# Mutating a minibinder against a plant C2 domain

A surface that mixes hydrocarbon with charge poses a double problem: a binder must cover the nonpolar patches without stranding polar groups away from water. The target here, a C2 domain-containing protein from Pentapetalae, offered such a site, with isoleucines, leucines and tyrosines among basic and acidic side chains. All structures and outcomes described here came from computation, and none was measured.

Target sequence: MKVSQWRRGAVALSKTDHREMASGILEVVLVDCKGIREKEFLVKMNPYVVIRYGNQECKSSVAGGEGKKPVWNEKFTFNAEYPGGEDHKYKLTFHIMDKHKISDDVFVGETIIYVKDVVSLGVETGKAELRRGKYRVVLPDKTYAGEICVAVNFTSNV

Starting binder, 74 residues: EERYREIARNYFSSEGEQRDFRRFLLLNGYGQLANKIAAEFDEDESVPPELEEEEYQQFLEARFRFRREREELQ

Here is the predicted structure of the unmutated complex.
Amino acid sequence: MKVSQWRRGAVALSKTDHREMASGILEVVLVDCKGIREKEFLVKMNPYVVIRYGNQECKSSVAGGEGKKPVWNEKFTFNAEYPGGEDHKYKLTFHIMDKHKISDDVFVGETIIYVKDVVSLGVETGKAELRRGKYRVVLPDKTYAGEICVAVNFTSNV
Amino acid sequence: EERYREIARNYFSSEGEQRDFRRFLLLNGYGQLANKIAAEFDEDESVPPELEEEEYQQFLEARFRFRREREELQ
Repeated sequence: MKVSQWRRGAVALSKTDHREMASGILEVVLVDCKGIREKEFLVKMNPYVVIRYGNQECKSSVAGGEGKKPVWNEKFTFNAEYPGGEDHKYKLTFHIMDKHKISDDVFVGETIIYVKDVVSLGVETGKAELRRGKYRVVLPDKTYAGEICVAVNFTSNV
Repeated sequence: EERYREIARNYFSSEGEQRDFRRFLLLNGYGQLANKIAAEFDEDESVPPELEEEEYQQFLEARFRFRREREELQ
């Protein structure tokens, strides 16, 4: 029996490979946040955001301080595929953390943005976007408080 | 709320129409609404499904525009 018979006979069987996976870049712009329960008087929040997409993770700088609204205006990129596989959820997850000097950082809340339609449309047309908009923050007790301002752009590689 | 979910399911029974409506929302600046609808149709329990009154009014307006545009294309 020839080893070549194990070869990429899958290549000859790869008619399904004509349904090629497409790929591209998700560009996330994290602008700012407001209205999250801060300790307003003498306690200031020093938030940063952990952004995840699939197995990919980015962190923003620490913002806030001196009672100011947190502003980042930071850009992050993620690789995105379509289709992304059976278990792929197409979620951008924004975990807002409060940076503490002495104690552990505290989870403040999260926002989830579902981007399947942005990616799928962008694969078809070359690019797609969620225009800059405000998204509610979900607190650990599952109530809404505050907003983050985010834009998302997808650009197809091909 | 619960009535929003029932209405969405009843009006967009086909996968294709549901997708087309979500894309319409994206193209017309209803991104936040699109996000909630996408999460609902994917049964994502981590995104609260409730619509505030203003969002519900936006849904009704968007649905009217969407159906009108589809009729013009046919």

Initially, the binder's helix 2 lay against target D117, L121 and their neighbors. Helix 3 met the target strand I112–Y114, and the following loop reached target K91, R136 and Y144. Each variant was built on, and compared with, the best design so far, called the parent. Mutations and residues not marked as the target's belong to the binder.

## N35F

N35, in helix 3, hydrogen-bonded to the backbone of target I112 and Y114 and rested against target I113 and Y135. N35F was predicted to diminish binding greatly, and no reliable pose emerged. Phenylalanine cannot replace an amide's hydrogen bonds, and its ring was probably too bulky so near the strand.

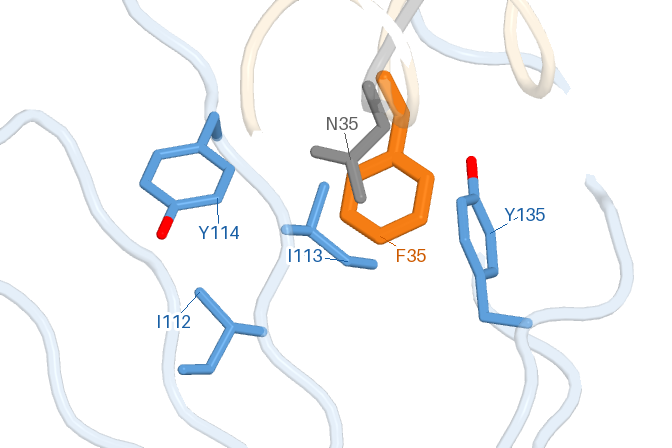
N35F beside target I112, I113, Y114 and Y135, with the old side chain gray, the new one orange and target residues blue, as in all close-ups. Only one of the repeated predictions is pictured each time, with dashes for its possible hydrogen bonds; only those that persist from model to model count as bonds in the text.

## G29Y and D44W

Both positions lay in loops: G29 grazed target R131, and D44 formed a salt bridge with target K91. Predicted binding was reduced by G29Y with D44W, and the binder could not be placed with confidence. Losing either glycine's flexibility or the charge pair could have been responsible.

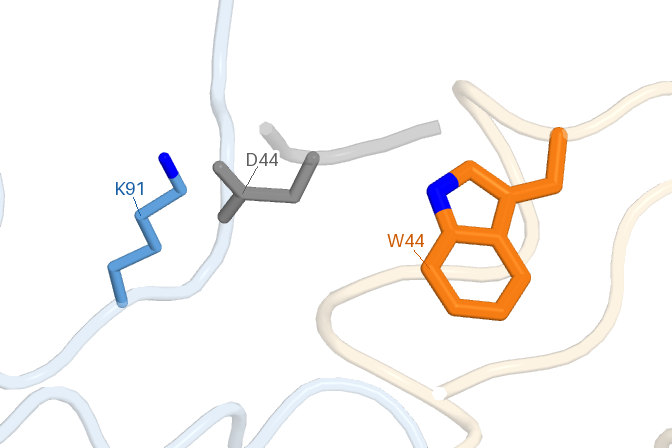
D44W near target K91, with the variant overlaid on the parent's pose.

## D42F

Loop residue D42 lay against target Y114 and hydrogen-bonded to it. D42F left predicted binding essentially unchanged. The pose shifted, and the ring contacted target K89 and Y114, so new packing may have offset the lost hydrogen bond.

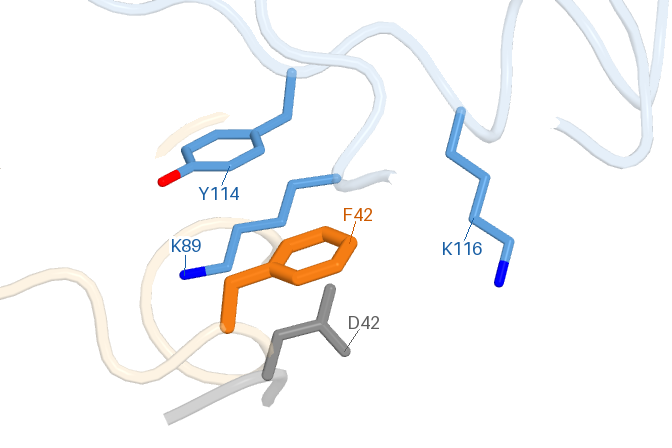
D42F with target K89, Y114 and K116, the parent overlaid on the new pose.

## P48M

Further along the loop, P48 touched target Y144. P48M was computed to be roughly neutral. Methionine reached target R136 as well as Y144, but the extra contact apparently added little.

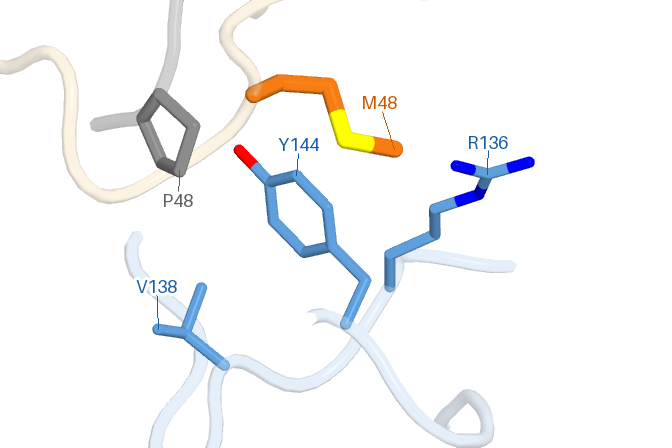
P48M with target R136, V138 and Y144.

## P48D

P48D put a charge in place of the same proline beside target Y144. Again, predicted binding was about the same. Aspartate made no lasting target contact. Since neither adding nor removing contact mattered, this side chain probably contributed little.

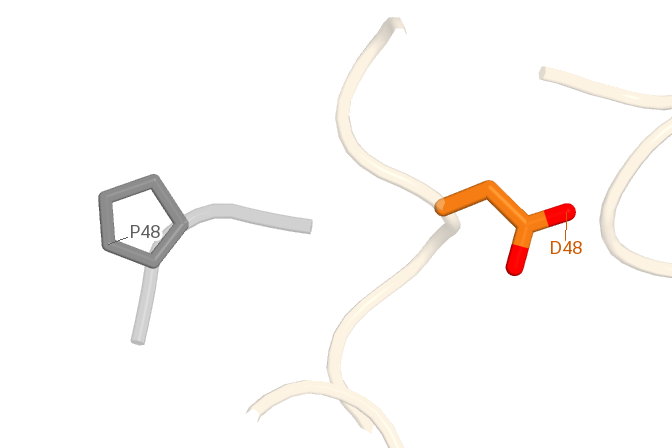
P48D, with the parent overlaid on the new pose and no target residue near enough to draw.

## K36M

K36, in helix 3, had no stable partner on the target. K36M was predicted to boost binding and entered the parent. Methionine only brushed target R136, while elsewhere the backbone of L27 gained a hydrogen bond to target R131. Removing a positive charge near an arginine may have eased repulsion and let the binder settle.

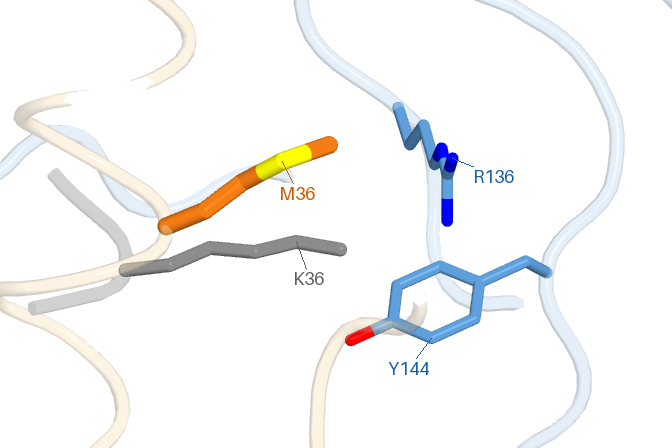
K36M with target R136 and Y144.

## Q32P

Q32, early in helix 3, leaned on target K134 and hydrogen-bonded to its backbone. Q32P was computed to be favorable and was kept. Proline gave up the hydrogen bond but fitted against target G133, K134 and Y135. Proline often suits a helix's first turn, where it may have stiffened the backbone while supplying a compact nonpolar surface.

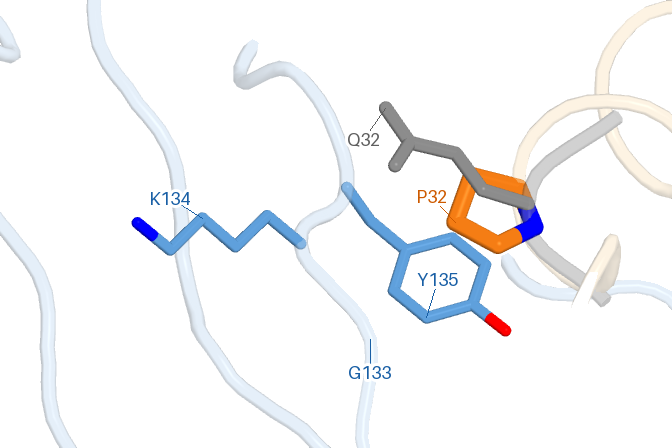
Q32P with target G133, K134 and Y135.

## R22Y and D42P

R22, in helix 2, packed against target D117 and formed a salt bridge with it. D42 by now paired with target K91 besides bonding to target Y114. R22Y with D42P was expected to reduce affinity sharply.

Tyrosine still touched target D117, without the charge pair, and proline lost steady contact. The salt bridges from D44 to target K89 and from E45 to target K91 also vanished, as did E45's closeness to the like-charged target E110. Proline may have distorted the acidic loop, though its effect was not isolated.

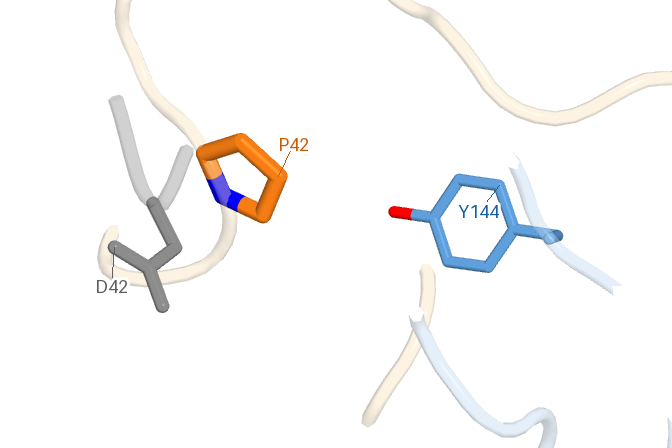
D42P with target Y144, the parent overlaid on the new pose.

## R22K and N28Y

R22K shortened the basic partner of target D117, while N28Y enlarged a helix 2 residue that skimmed target R131. The variant was inferior by the score. Lysine touched target D117 without a salt bridge, and tyrosine remained at the fringe. A new hydrogen bond from the P48 backbone to target Y144 did not compensate, and the cause of the decline was unclear.

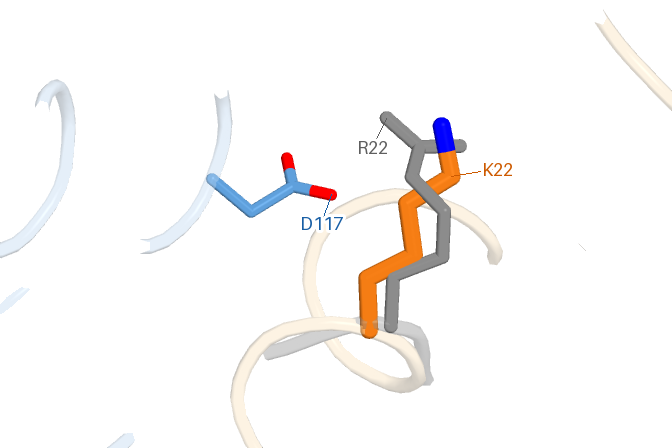
R22K with target D117, the parent overlaid on the new pose.

## R19S and R22Y

In helix 2, R19 lightly touched target E124, and R22 paired with target D117. Together, R19S and R22Y were computed to be unfavorable. Serine made no persistent contact, and tyrosine kept only the packing against target D117. Removing both arginines may have weakened attraction to this acidic patch.

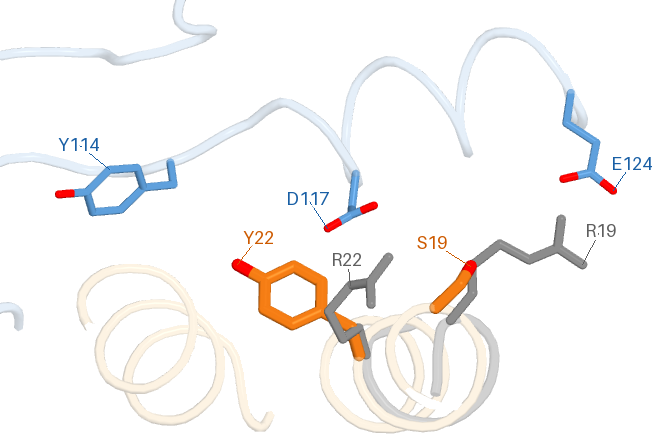
R22Y and R19S with target Y114, D117 and E124.

## N35Q and A39V

N35 bonded to the backbone of target I112 and Y114, and A39, a helical turn away, sat against target Y114. With N35Q and A39V, predicted binding was greatly reduced.

Glutamine kept the bond to target Y114 and packed among target I113, Y114 and Y135, but lost the bond to target I112. Valine made no steady contact. A38 left target Y114, and D42 and D44 lost their salt bridges to target K91 and K89. Either larger side chain could have pushed helix 3 off the strand.

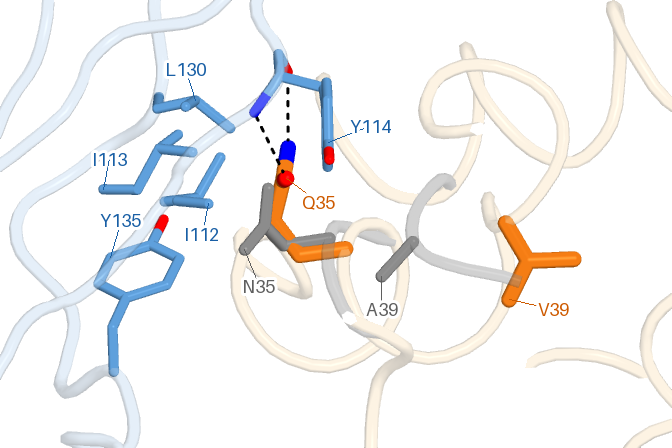
N35Q and A39V with target I112, I113, Y114, L130 and Y135.

## R22F

R22F alone replaced the arginine paired with target D117. Predicted binding was virtually unchanged. Phenylalanine kept the packing without the salt bridge, suggesting that losing this bridge was not enough to explain the earlier declines involving position 22.

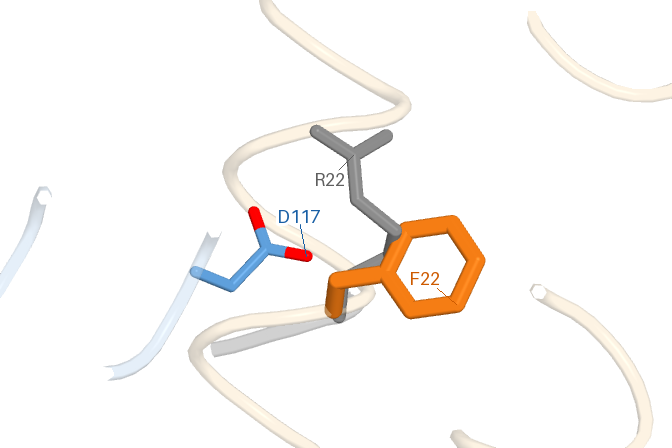
R22F with target D117.

## S46R

Loop residue S46 made glancing contact with target K142. S46R was on a par with the parent by the score. Arginine found no regular partner and probably pointed into solvent.

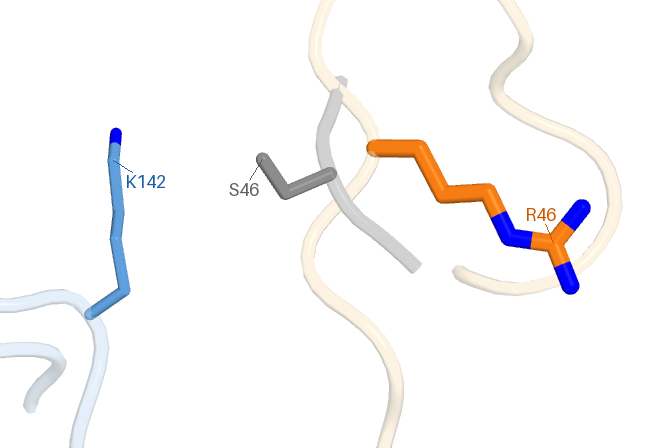
S46R with target K142.

## A38L, E52N and F64A

A38, in helix 3, touched target Y114. Loop residue E52 formed a salt bridge with target R136, and F64, in helix 4, had no consistent target contact. Combined, A38L, E52N and F64A were expected to enhance affinity, and all were carried forward.

Leucine packed against target Y114, neither N52 nor A64 held a target contact, and V47 gained packing against target Y144. Fuller coverage of the Y114 ring by leucine was a plausible reason, but no variant separated the mutations.

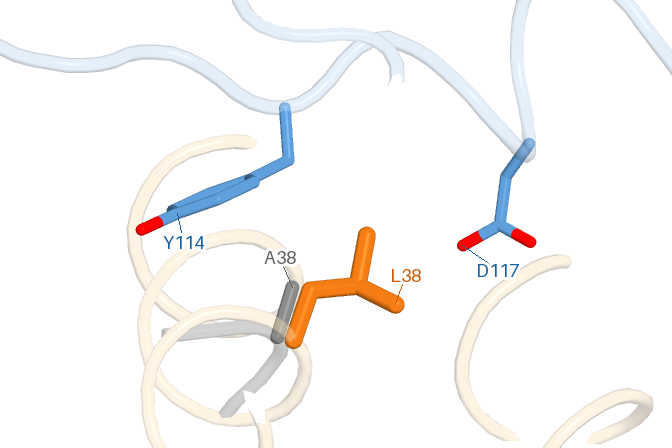
A38L with target Y114 and D117.

## R22W and L26I

R22 paired with target D117, while L26, also in helix 2, nestled among target D117, V118 and L130. R22W with L26I was predicted to diminish binding.

Tryptophan touched target D117 without a salt bridge, and isoleucine kept leucine's partners. P32, N35 and M36 even gained packing against target K134, Y114 and Y144, respectively. These contacts did not explain the decline. Tryptophan's bulk or isoleucine's branching near the backbone may have fitted poorly.

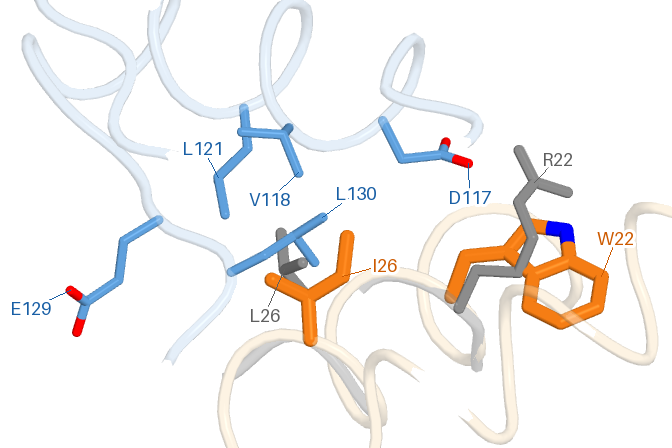
L26I and R22W with target D117, V118, L121, E129 and L130.

## D44E and E50Y

In the loop, D44 now paired with target K89, and the backbone of E50 hydrogen-bonded to target R136. Predicted binding was improved by D44E with E50Y, and both were retained.

The longer E44 paired with target K91 instead. Y50 preserved the backbone bond and added packing against target R136 and Y144. An aromatic ring suits both arginine's flat charged group and another tyrosine, although either mutation could have supplied the gain.

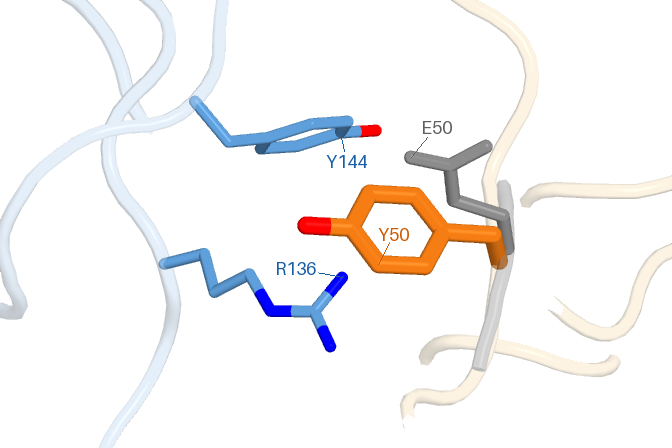
E50Y with target R136 and Y144.

## The resulting design

This last variant was the best overall, carrying Q32P, K36M, A38L, D44E, E50Y, E52N and F64A. It was far superior to the start by the score, and its interface was predicted with confidence.

Final binder: EERYREIARNYFSSEGEQRDFRRFLLLNGYGPLANMILAEFDEEESVPPYLNEEEYQQFLEARARFRREREELQ

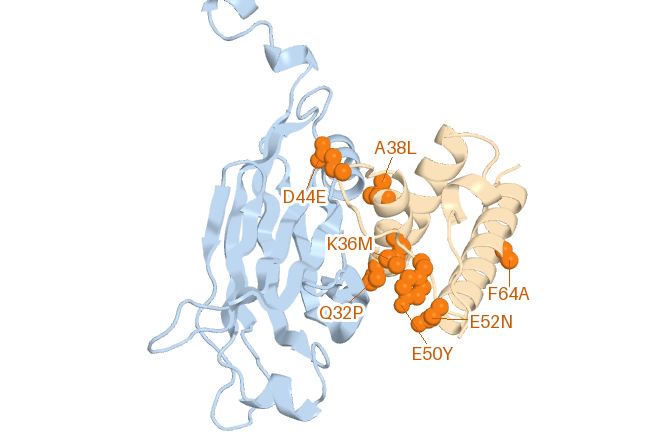
The final complex, with the target pale blue, the binder pale orange and side chains that differ from the start as orange spheres.

## What this target wants

The predictions favored asparagine at binder position 35, bonded to the backbone of target I112 and Y114. Around it they favored proline at 32 against target G133 and Y135, and methionine over lysine at 36. The best design covered target Y114 with L38 and A39 and laid Y50 against target R136 and Y144, though these were never tested singly.

On helix 2, L26 and L27 covered target V118, L130 and L121, while R23 paired with target E124. Acidic residues at 42, 44 and 45 met target K91, and E55 paired with target R136. Positions 22 and 42 each tolerated phenylalanine, and 46 and 48 were indifferent to the mutations tried.

The predictions argued most clearly against enlarging residue 35. Proline at 42, tryptophan at 44, isoleucine at 26 and removal of both R19 and R22 also warranted caution, although they appeared only in combined mutations.